User: The target is a bacterial VapC family toxin from a type II toxin-antitoxin system.

Target sequence: MMILIDSNIIIYAASGKFPALVEWMAEQNLAVSAISVLEVLGYHKLHISEKKELENLFAQITVLYPGAEVFRLAIKLRQERRISIGDALIAATALNETIALATHNTVDFSWINGLEIIDPLKHEAH

Starting minibinder: SLEEVREREFRIFKFALALQGQPESKLEEVKEKLYKIKDPEEVIKFVSKEVEKLFEKSGSKIRKFFERFQ

In silico complex, binder last:
């Protein structure tokens, strides 16, 4: 079953500081939102050589592009509670695909009905 | 079983390689070495060391980028 990750999960995994996270991720069928790809690859201080390696990374993960139905869901979420555009689109993507969202920032998403949330770092606290 | 351990550990290495943006060309060498090891504990130890090498590489561009990105 596919699981959607946010950009912070990628950052933690790439740091080398969370080996159990890497092992967990390796066993999953992972997806990332195109919004997260945009945030990372669109960063104005990105060096060209860094971009190549990041593009190689994202080529290994399923990228989900928001369609009109994802935008409609994100609009509804923003009407219900204050949430950033990025977080609303990420949550709406998970809802539209009927997949879990893996994030360490569970509080920002826990109010969303029908959204399954996993914190893959919950048991790494030592 | 030994075969299940080999498959799991190879998936971990493959994913760690992707996290560092490195090409899949390194997979064949690691796979060949991994399947020569007959002890499940030594398979785990071998892959753990190879993963550590990937993350300890000085000047890893992805890791350094993310340190600035935050």
């Amino acid at each position: 079953m596919m699981i959607l990750i946010d950009s912070n999960i990628i950052i933690y995994a790439a740091s080398g500081k969370f080996p159990a996270l890497v092992e967990w991720m390796a066993e999953q069928n992972l997806a990332v939102s195109a919004i997260s790809v945009l945030e990372v690859l669109g960063y104005h201080k990105l060096h060209i050589s860094e971009k190549k390696e990041l593009e190689n990374l994202f080529a290994q993960i399923t990228v989900l592009y928001p369609g009109a139905e994802v935008f409609r869901l994100a609009i509804k979420l923003r009407q219900e509670r204050r949430i950033s555009i990025g977080d609303a689109l990420i949550a709406a993507t998970a809802l539209n695909e009927t997949i879990a969202l893996a994030t360490h920032n569970t509080v920002d998403f826990s109010w969303i009905n029908g959204l399954e949330i996993i914190d893959p770092l919950k048991h790494e606290a030592h | 079983s030994l075969e299940e351990v080999r498959e799991r550990e190879f998936r971990i290495f493959k994913f760690a390689l992707a996290l560092q943006g490195q090409p899949e060309s390194k997979l064949e060498e690691v796979k060949e070495k991994l399947y020569k090891i007959k002890d499940p504990e030594e398979v785990i130890k071998f892959v753990s060391k190879e993963v550590e090498k990937l993350f300890e590489k000085s000047g890893s561009k992805i890791r350094k980028f993310f340190e600035r990105f935050q």

Model: All structures and changes in binding described here are predictions rather than measurements.

User: What does the swap p.Ile62Asn do to the binder?

Model: It is computed to be strongly unfavorable. Ile62, in the binder's fourth helix, rests against target Glu53, Leu54 and Leu57, whereas the variant cannot be placed reliably on the target. A polar amide probably suits those leucines poorly. The starting design remains the parent sequence, the best so far, on which each variant is built and against which it is judged.

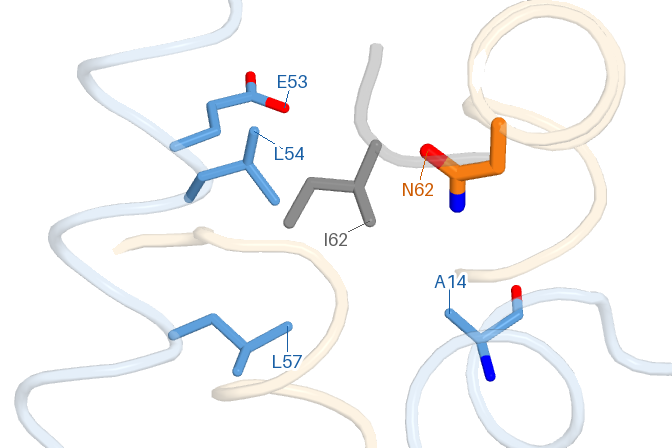
The p.Ile62Asn variant overlaid on the parent pose, with the old side chain gray, the new one orange, and target Ala14, Glu53, Leu54 and Leu57 blue. Dashes in these pictures mark polar contacts in a single prediction; only those that persist from model to model count as bonds in the text.

User: How about p.Ala18Ile, in the first helix?

Model: The computed effect is about neutral. Alanine touches target Gln60, and the larger isoleucine also reaches target Leu57. Binder Ile62 loses its own contact with that leucine, so one contact may simply replace another. The swap is not kept.

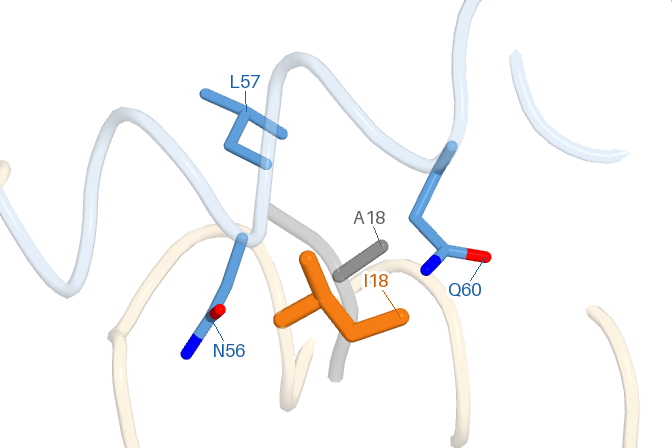
The p.Ala18Ile swap beside target Asn56, Leu57 and Gln60.

User: What if p.Leu19Asn and p.Arg63Glu come together?

Model: The pair is computed to be highly unfavorable. In the parent sequence, Leu19 sits against target Ala13 and Val22, and Arg63 against target Ser15. The variant has no dependable binding pose. Putting a polar group on a hydrophobic patch could be responsible, as could reversing a charge, and this variant cannot separate the two.

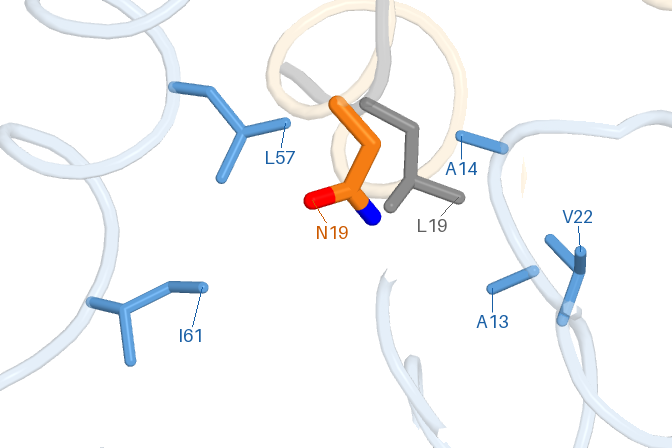
The p.Leu19Asn swap overlaid on the parent pose, near target Ala13, Ala14, Val22 and Leu57.

User: And p.Ile12Asn?

Model: This is computed to be very unfavorable too. Ile12, in the binder's first helix, lies against target Glu23 and Ala26, and with asparagine the docking becomes uncertain. The alanine's methyl group and the glutamate's carbon stem likely prefer a nonpolar neighbor.

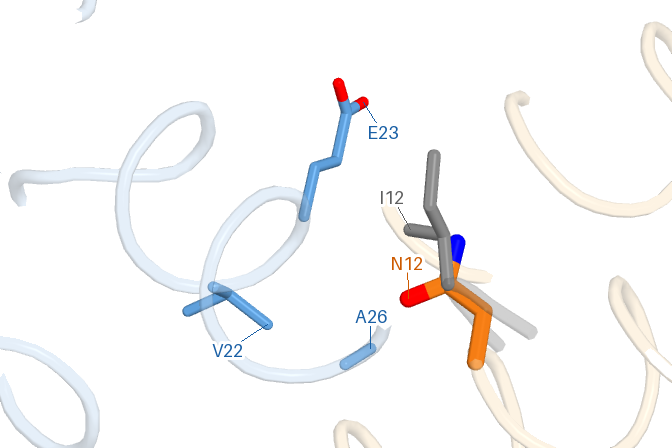
The p.Ile12Asn swap with target Val22, Glu23 and Ala26.

User: How does p.Glu24Lys with p.Arg68Glu fare?

Model: That variant is computed to be unfavorable. Binder Arg68 forms a salt bridge with target Glu50 and a hydrogen bond to the backbone of target Lys45. Glutamate loses both and only grazes target Tyr43. In the binder's second helix, Lys24 meets target Gln60 more fully than Glu24 does. The lost charge pairing plausibly outweighs that gain, though neither swap is tested alone.

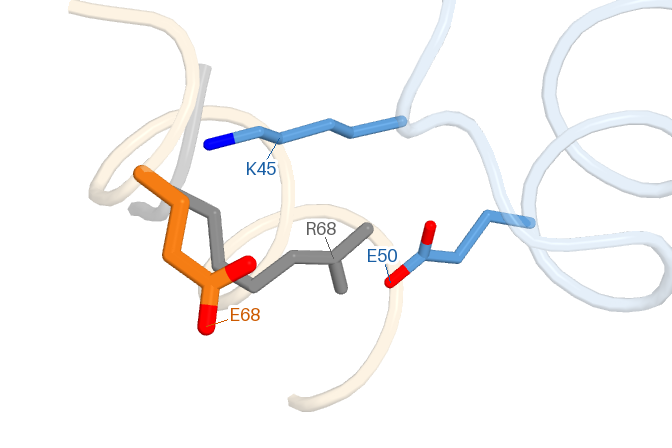
The p.Arg68Glu swap near target Lys45 and Glu50.

User: What about p.Phe65Leu?

Model: It is computed to be favorable, and this variant becomes the parent sequence. Phe65, in the binder's fourth helix, contacts target Tyr43, Leu46, Glu50 and Leu54, and leucine keeps all but the tyrosine. Elsewhere, binder Ala18 reaches target Leu57, binder Glu24 hydrogen-bonds to target Gln60, and binder Phe66 trades target Ala14 for Ser7. Binder Lys61 leaves target Ser49, and binder Arg68 loses its bond to target Lys45. A smaller side chain that is still hydrophobic may let the helices settle more comfortably.

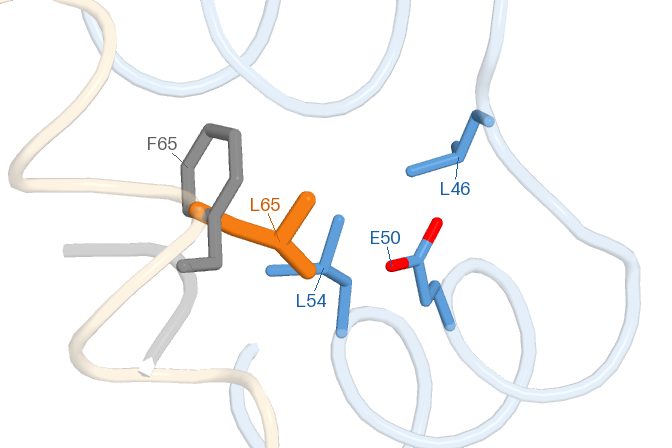
The p.Phe65Leu swap by target Leu46, Glu50 and Leu54, with the old binder overlaid on the new pose.

User: What comes of adding p.Leu27Ala and p.Ser48Lys?

Model: Together they are computed to be strongly favorable, and both join the parent sequence. These positions, in the binder's second and third helices, make no consistent contact with the target before or after. Binder Pro23 gains a contact with target Asn56, but that hardly explains so large a change. The effect may be indirect, and neither swap can be credited alone.

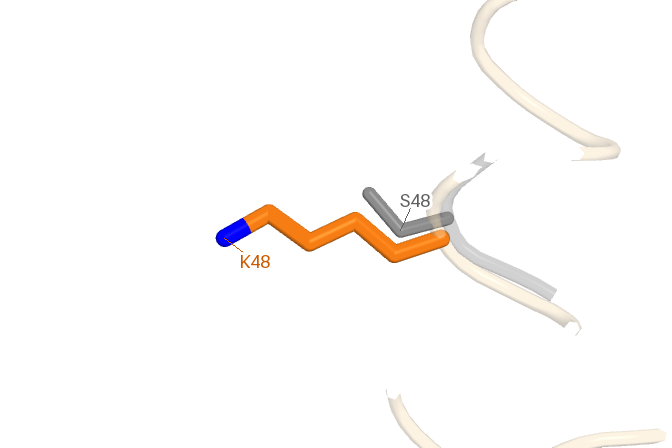
The p.Ser48Lys swap, with no target residue near enough to draw.

User: How does p.Arg63Leu do?

Model: It is computed to be markedly unfavorable. Binder Arg63 leans on target Ser15, and leucine keeps that contact while adding target Ile11. The contacts do not explain the loss, but they show that touching more of the target need not improve predicted binding.

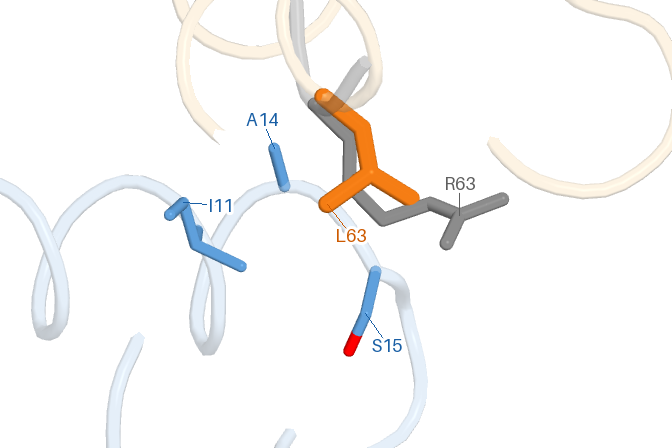
The p.Arg63Leu swap beside target Ile11, Ala14 and Ser15.

User: And p.Leu19Phe?

Model: The computed result is very unfavorable. Leucine's fit against target Ala13 and Val22 gives way to a complex with no trustworthy arrangement. Phenylalanine is hydrophobic too, so size and shape seem to matter here, and a rigid ring may not fit.

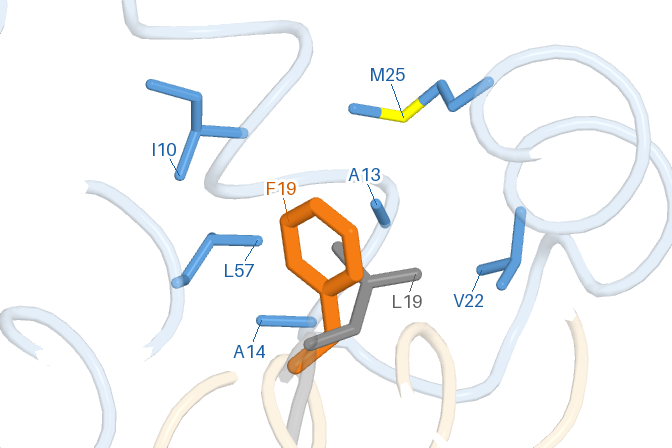
The p.Leu19Phe swap among target Ala13, Ala14, Val22 and Met25.

User: What happens with p.Arg8Gln plus p.Lys61Val?

Model: This combination is computed to be strongly unfavorable. Binder Arg8 forms salt bridges with target Glu23 and Glu27, while glutamine offers only a hydrogen bond to the latter. At binder position 61, valine still touches target Glu50, but the backbone hydrogen bond to target Glu53 disappears, as does binder Ser60's bond to that residue. Both swaps remove positive charge beside acidic side chains, so either could contribute.

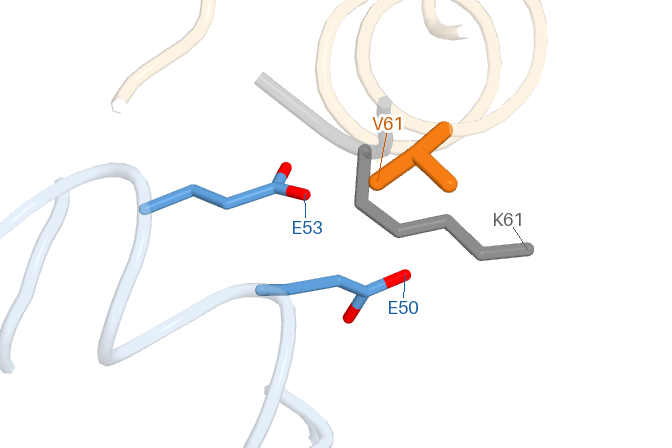
The p.Lys61Val swap near target Glu50 and Glu53.

User: What does p.Leu19Tyr give?

Model: Tyrosine is computed to be highly unfavorable. Where leucine nestles against target Ala13 and Val22, this variant yields no reliable pose to inspect. Taken with the phenylalanine result, it suggests that the site has little room for an aromatic ring.

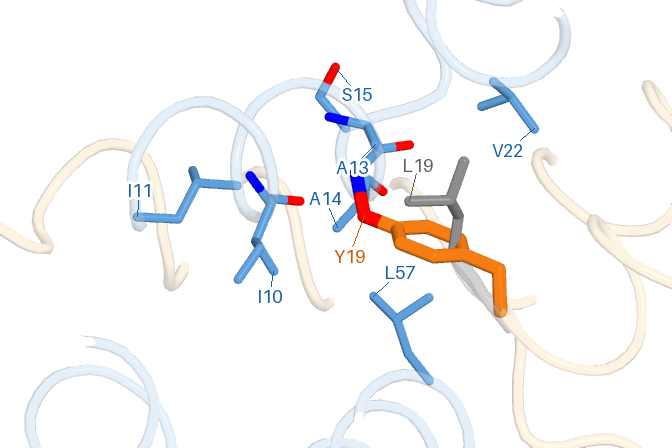
The p.Leu19Tyr swap among target Ile10, Ala13, Ala14, Val22 and Leu57.

User: How about p.Lys61Glu?

Model: It is computed to be unfavorable by a wide margin. Binder Lys61 lies against target Glu50 and bonds through its backbone to target Glu53. Glutamate instead puts a negative charge near target Glu50, and binder Leu65 loses target Leu54. Repulsion is a likely cause, even though binder Arg68 gains a salt bridge to target Glu50. The earlier valine variant also fits a preference for positive charge here.

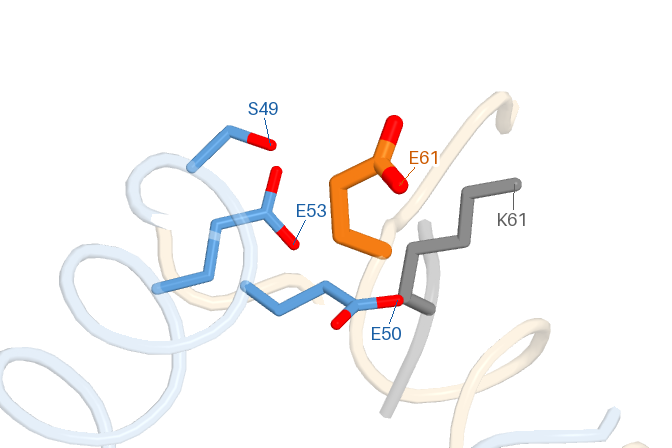
The p.Lys61Glu swap with target Ser49, Glu50 and Glu53.

User: And p.Phe55Tyr, in the third helix?

Model: Binding is computed to be essentially unchanged. Both rings cover target Ala14 and Gly16, and tyrosine adds a contact with target Ser15 and a hydrogen bond to the backbone of target Ala13. Binder Arg68 meanwhile loses a hydrogen bond to target Tyr43. Gains and losses may cancel, and the parent sequence keeps phenylalanine.

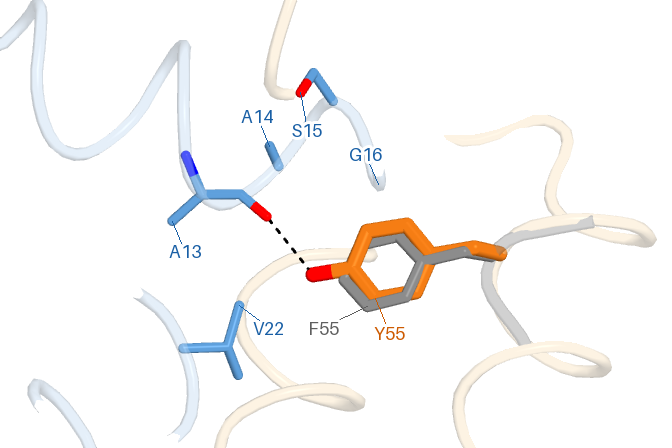
The p.Phe55Tyr swap beside target Ala13, Ala14, Ser15 and Gly16.

User: What is the effect of p.Pro23Thr?

Model: A large unfavorable change is computed. Pro23, in a binder loop, presses on target Asn56, which threonine only brushes. Proline restricts the backbone, so replacing it may loosen the loop as well as the contact.

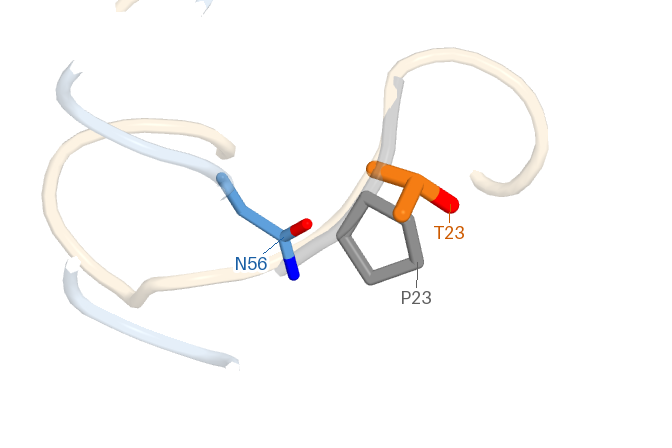
The p.Pro23Thr swap next to target Asn56.

User: How does p.Arg68Trp turn out?

Model: It is computed to be strongly unfavorable. In the current parent sequence, Arg68 both touches and hydrogen-bonds to target Tyr43, and tryptophan retains only the touch. Contacts shift elsewhere too: binder Leu65 gains target Ile11, for example, while binder Ala18 leaves target Leu57 and Gln60. Arginine's flexible, positively charged side chain may be what matters, which would also fit the earlier glutamate variant.

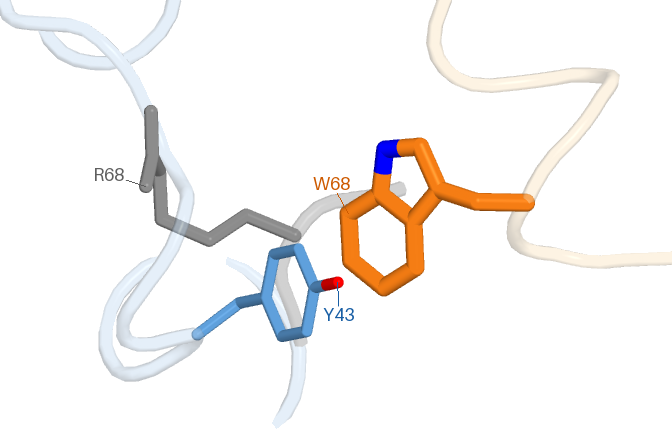
The p.Arg68Trp swap by target Tyr43, with the old binder overlaid on the new pose.

User: What about p.Gln20Glu?

Model: This swap is computed to be unfavorable. Gln20, in the binder's first helix, hydrogen-bonds to the backbone of target Ala14, whereas glutamate merely skims target Ala14 and Glu53. The two side chains are similar in shape, but a carboxylate cannot donate a hydrogen bond as an amide can, which probably accounts for the loss.

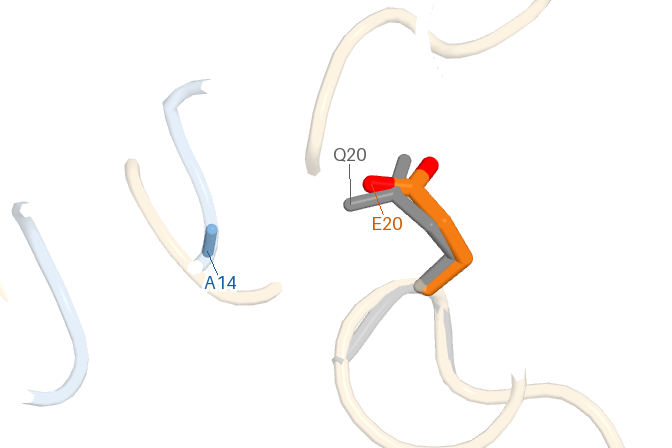
The p.Gln20Glu swap beside target Ala14.

User: And p.Phe15Trp combined with p.Ala18Pro?

Model: The pair is computed to be very unfavorable. Binder Phe15 normally rests on target Met25, Ala26 and Leu30, and binder Ala18 on target Leu57 and Gln60, but no convincing complex emerges for the variant. Proline may disrupt the first helix, tryptophan may be too bulky, or both.

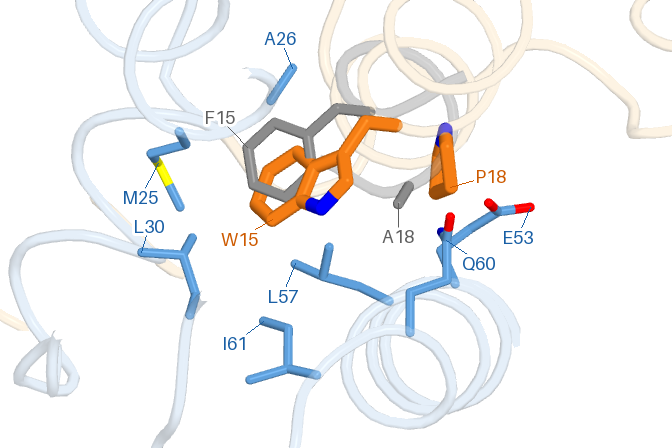
The p.Phe15Trp and p.Ala18Pro swaps with target Met25, Ala26, Leu30, Leu57 and Gln60.

User: What do p.Ala18Ser and p.Gln22Ala do together?

Model: They are computed to be highly unfavorable. Serine barely reaches target Leu57 and Gln60, alanine's partners, and shortening binder Gln22 removes a faint contact with target Asn56. The neighboring binder loop residues Gly21 and Pro23 also lose their hold on that asparagine. A hydroxyl beside a leucine or a shifted loop could be the cause, but the two swaps' shares are unknown.

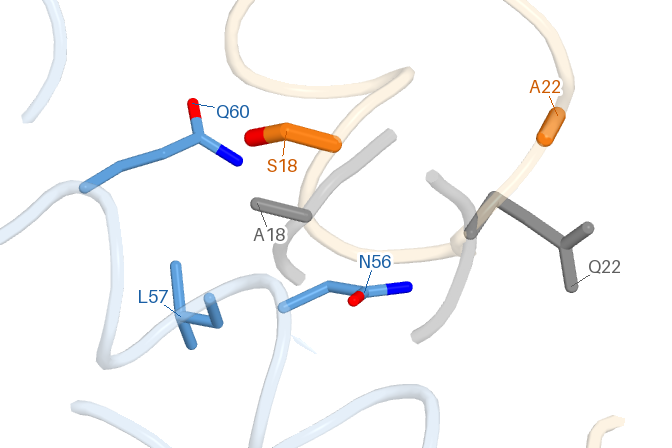
The p.Ala18Ser and p.Gln22Ala swaps near target Asn56, Leu57 and Gln60.

User: Which design is best overall?

Model: It is the one carrying p.Leu27Ala, p.Ser48Lys and p.Phe65Leu. That combination is computed to be strongly favorable relative to the start, and its interface is predicted with confidence.

Final sequence: SLEEVREREFRIFKFALALQGQPESKAEEVKEKLYKIKDPEEVIKFVKKEVEKLFEKSGSKIRKLFERFQ

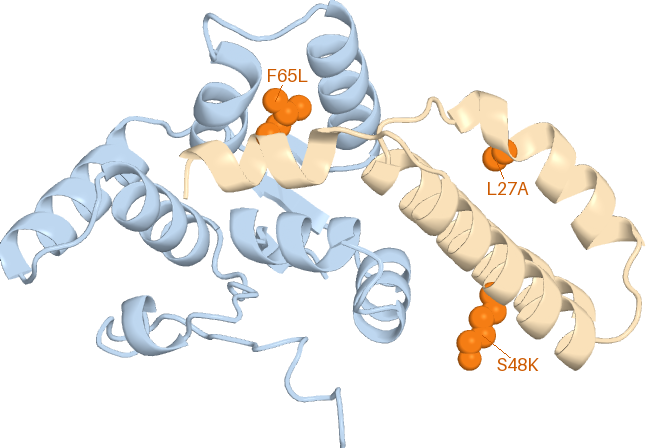
The whole final complex, with the target pale blue, the binder pale orange, and the side chains that differ from the start as orange spheres.

User: So what does this target want from a binder?

Model: The predictions favor a closely fitted hydrophobic face on the binder's first and fourth helices. That means aliphatic side chains at Ile12, Leu19 and Ile62, facing target Ala26, Val22 and Leu54 respectively, and leucine over phenylalanine at binder position 65. Binder Phe15, Phe66 and Phe69 also carry the modelled interface, though no variant isolates their roles. Binder position 18 accepts alanine or isoleucine, and position 55 phenylalanine or tyrosine.

Around that face, the predictions favor keeping binder Lys61 near target Glu50, binder Arg68 at target Tyr43 and, less certainly, binder Arg8 near target Glu23 and Glu27. They also favor retaining the binder's Arg63, its Gln20 amide and its Pro23, along with the pairing of Ala27 and Lys48 outside the interface.

They disfavor polar side chains in the binder's hydrophobic face, aromatic rings at position 19, tryptophan at 68, and negative charge at 20 or 61.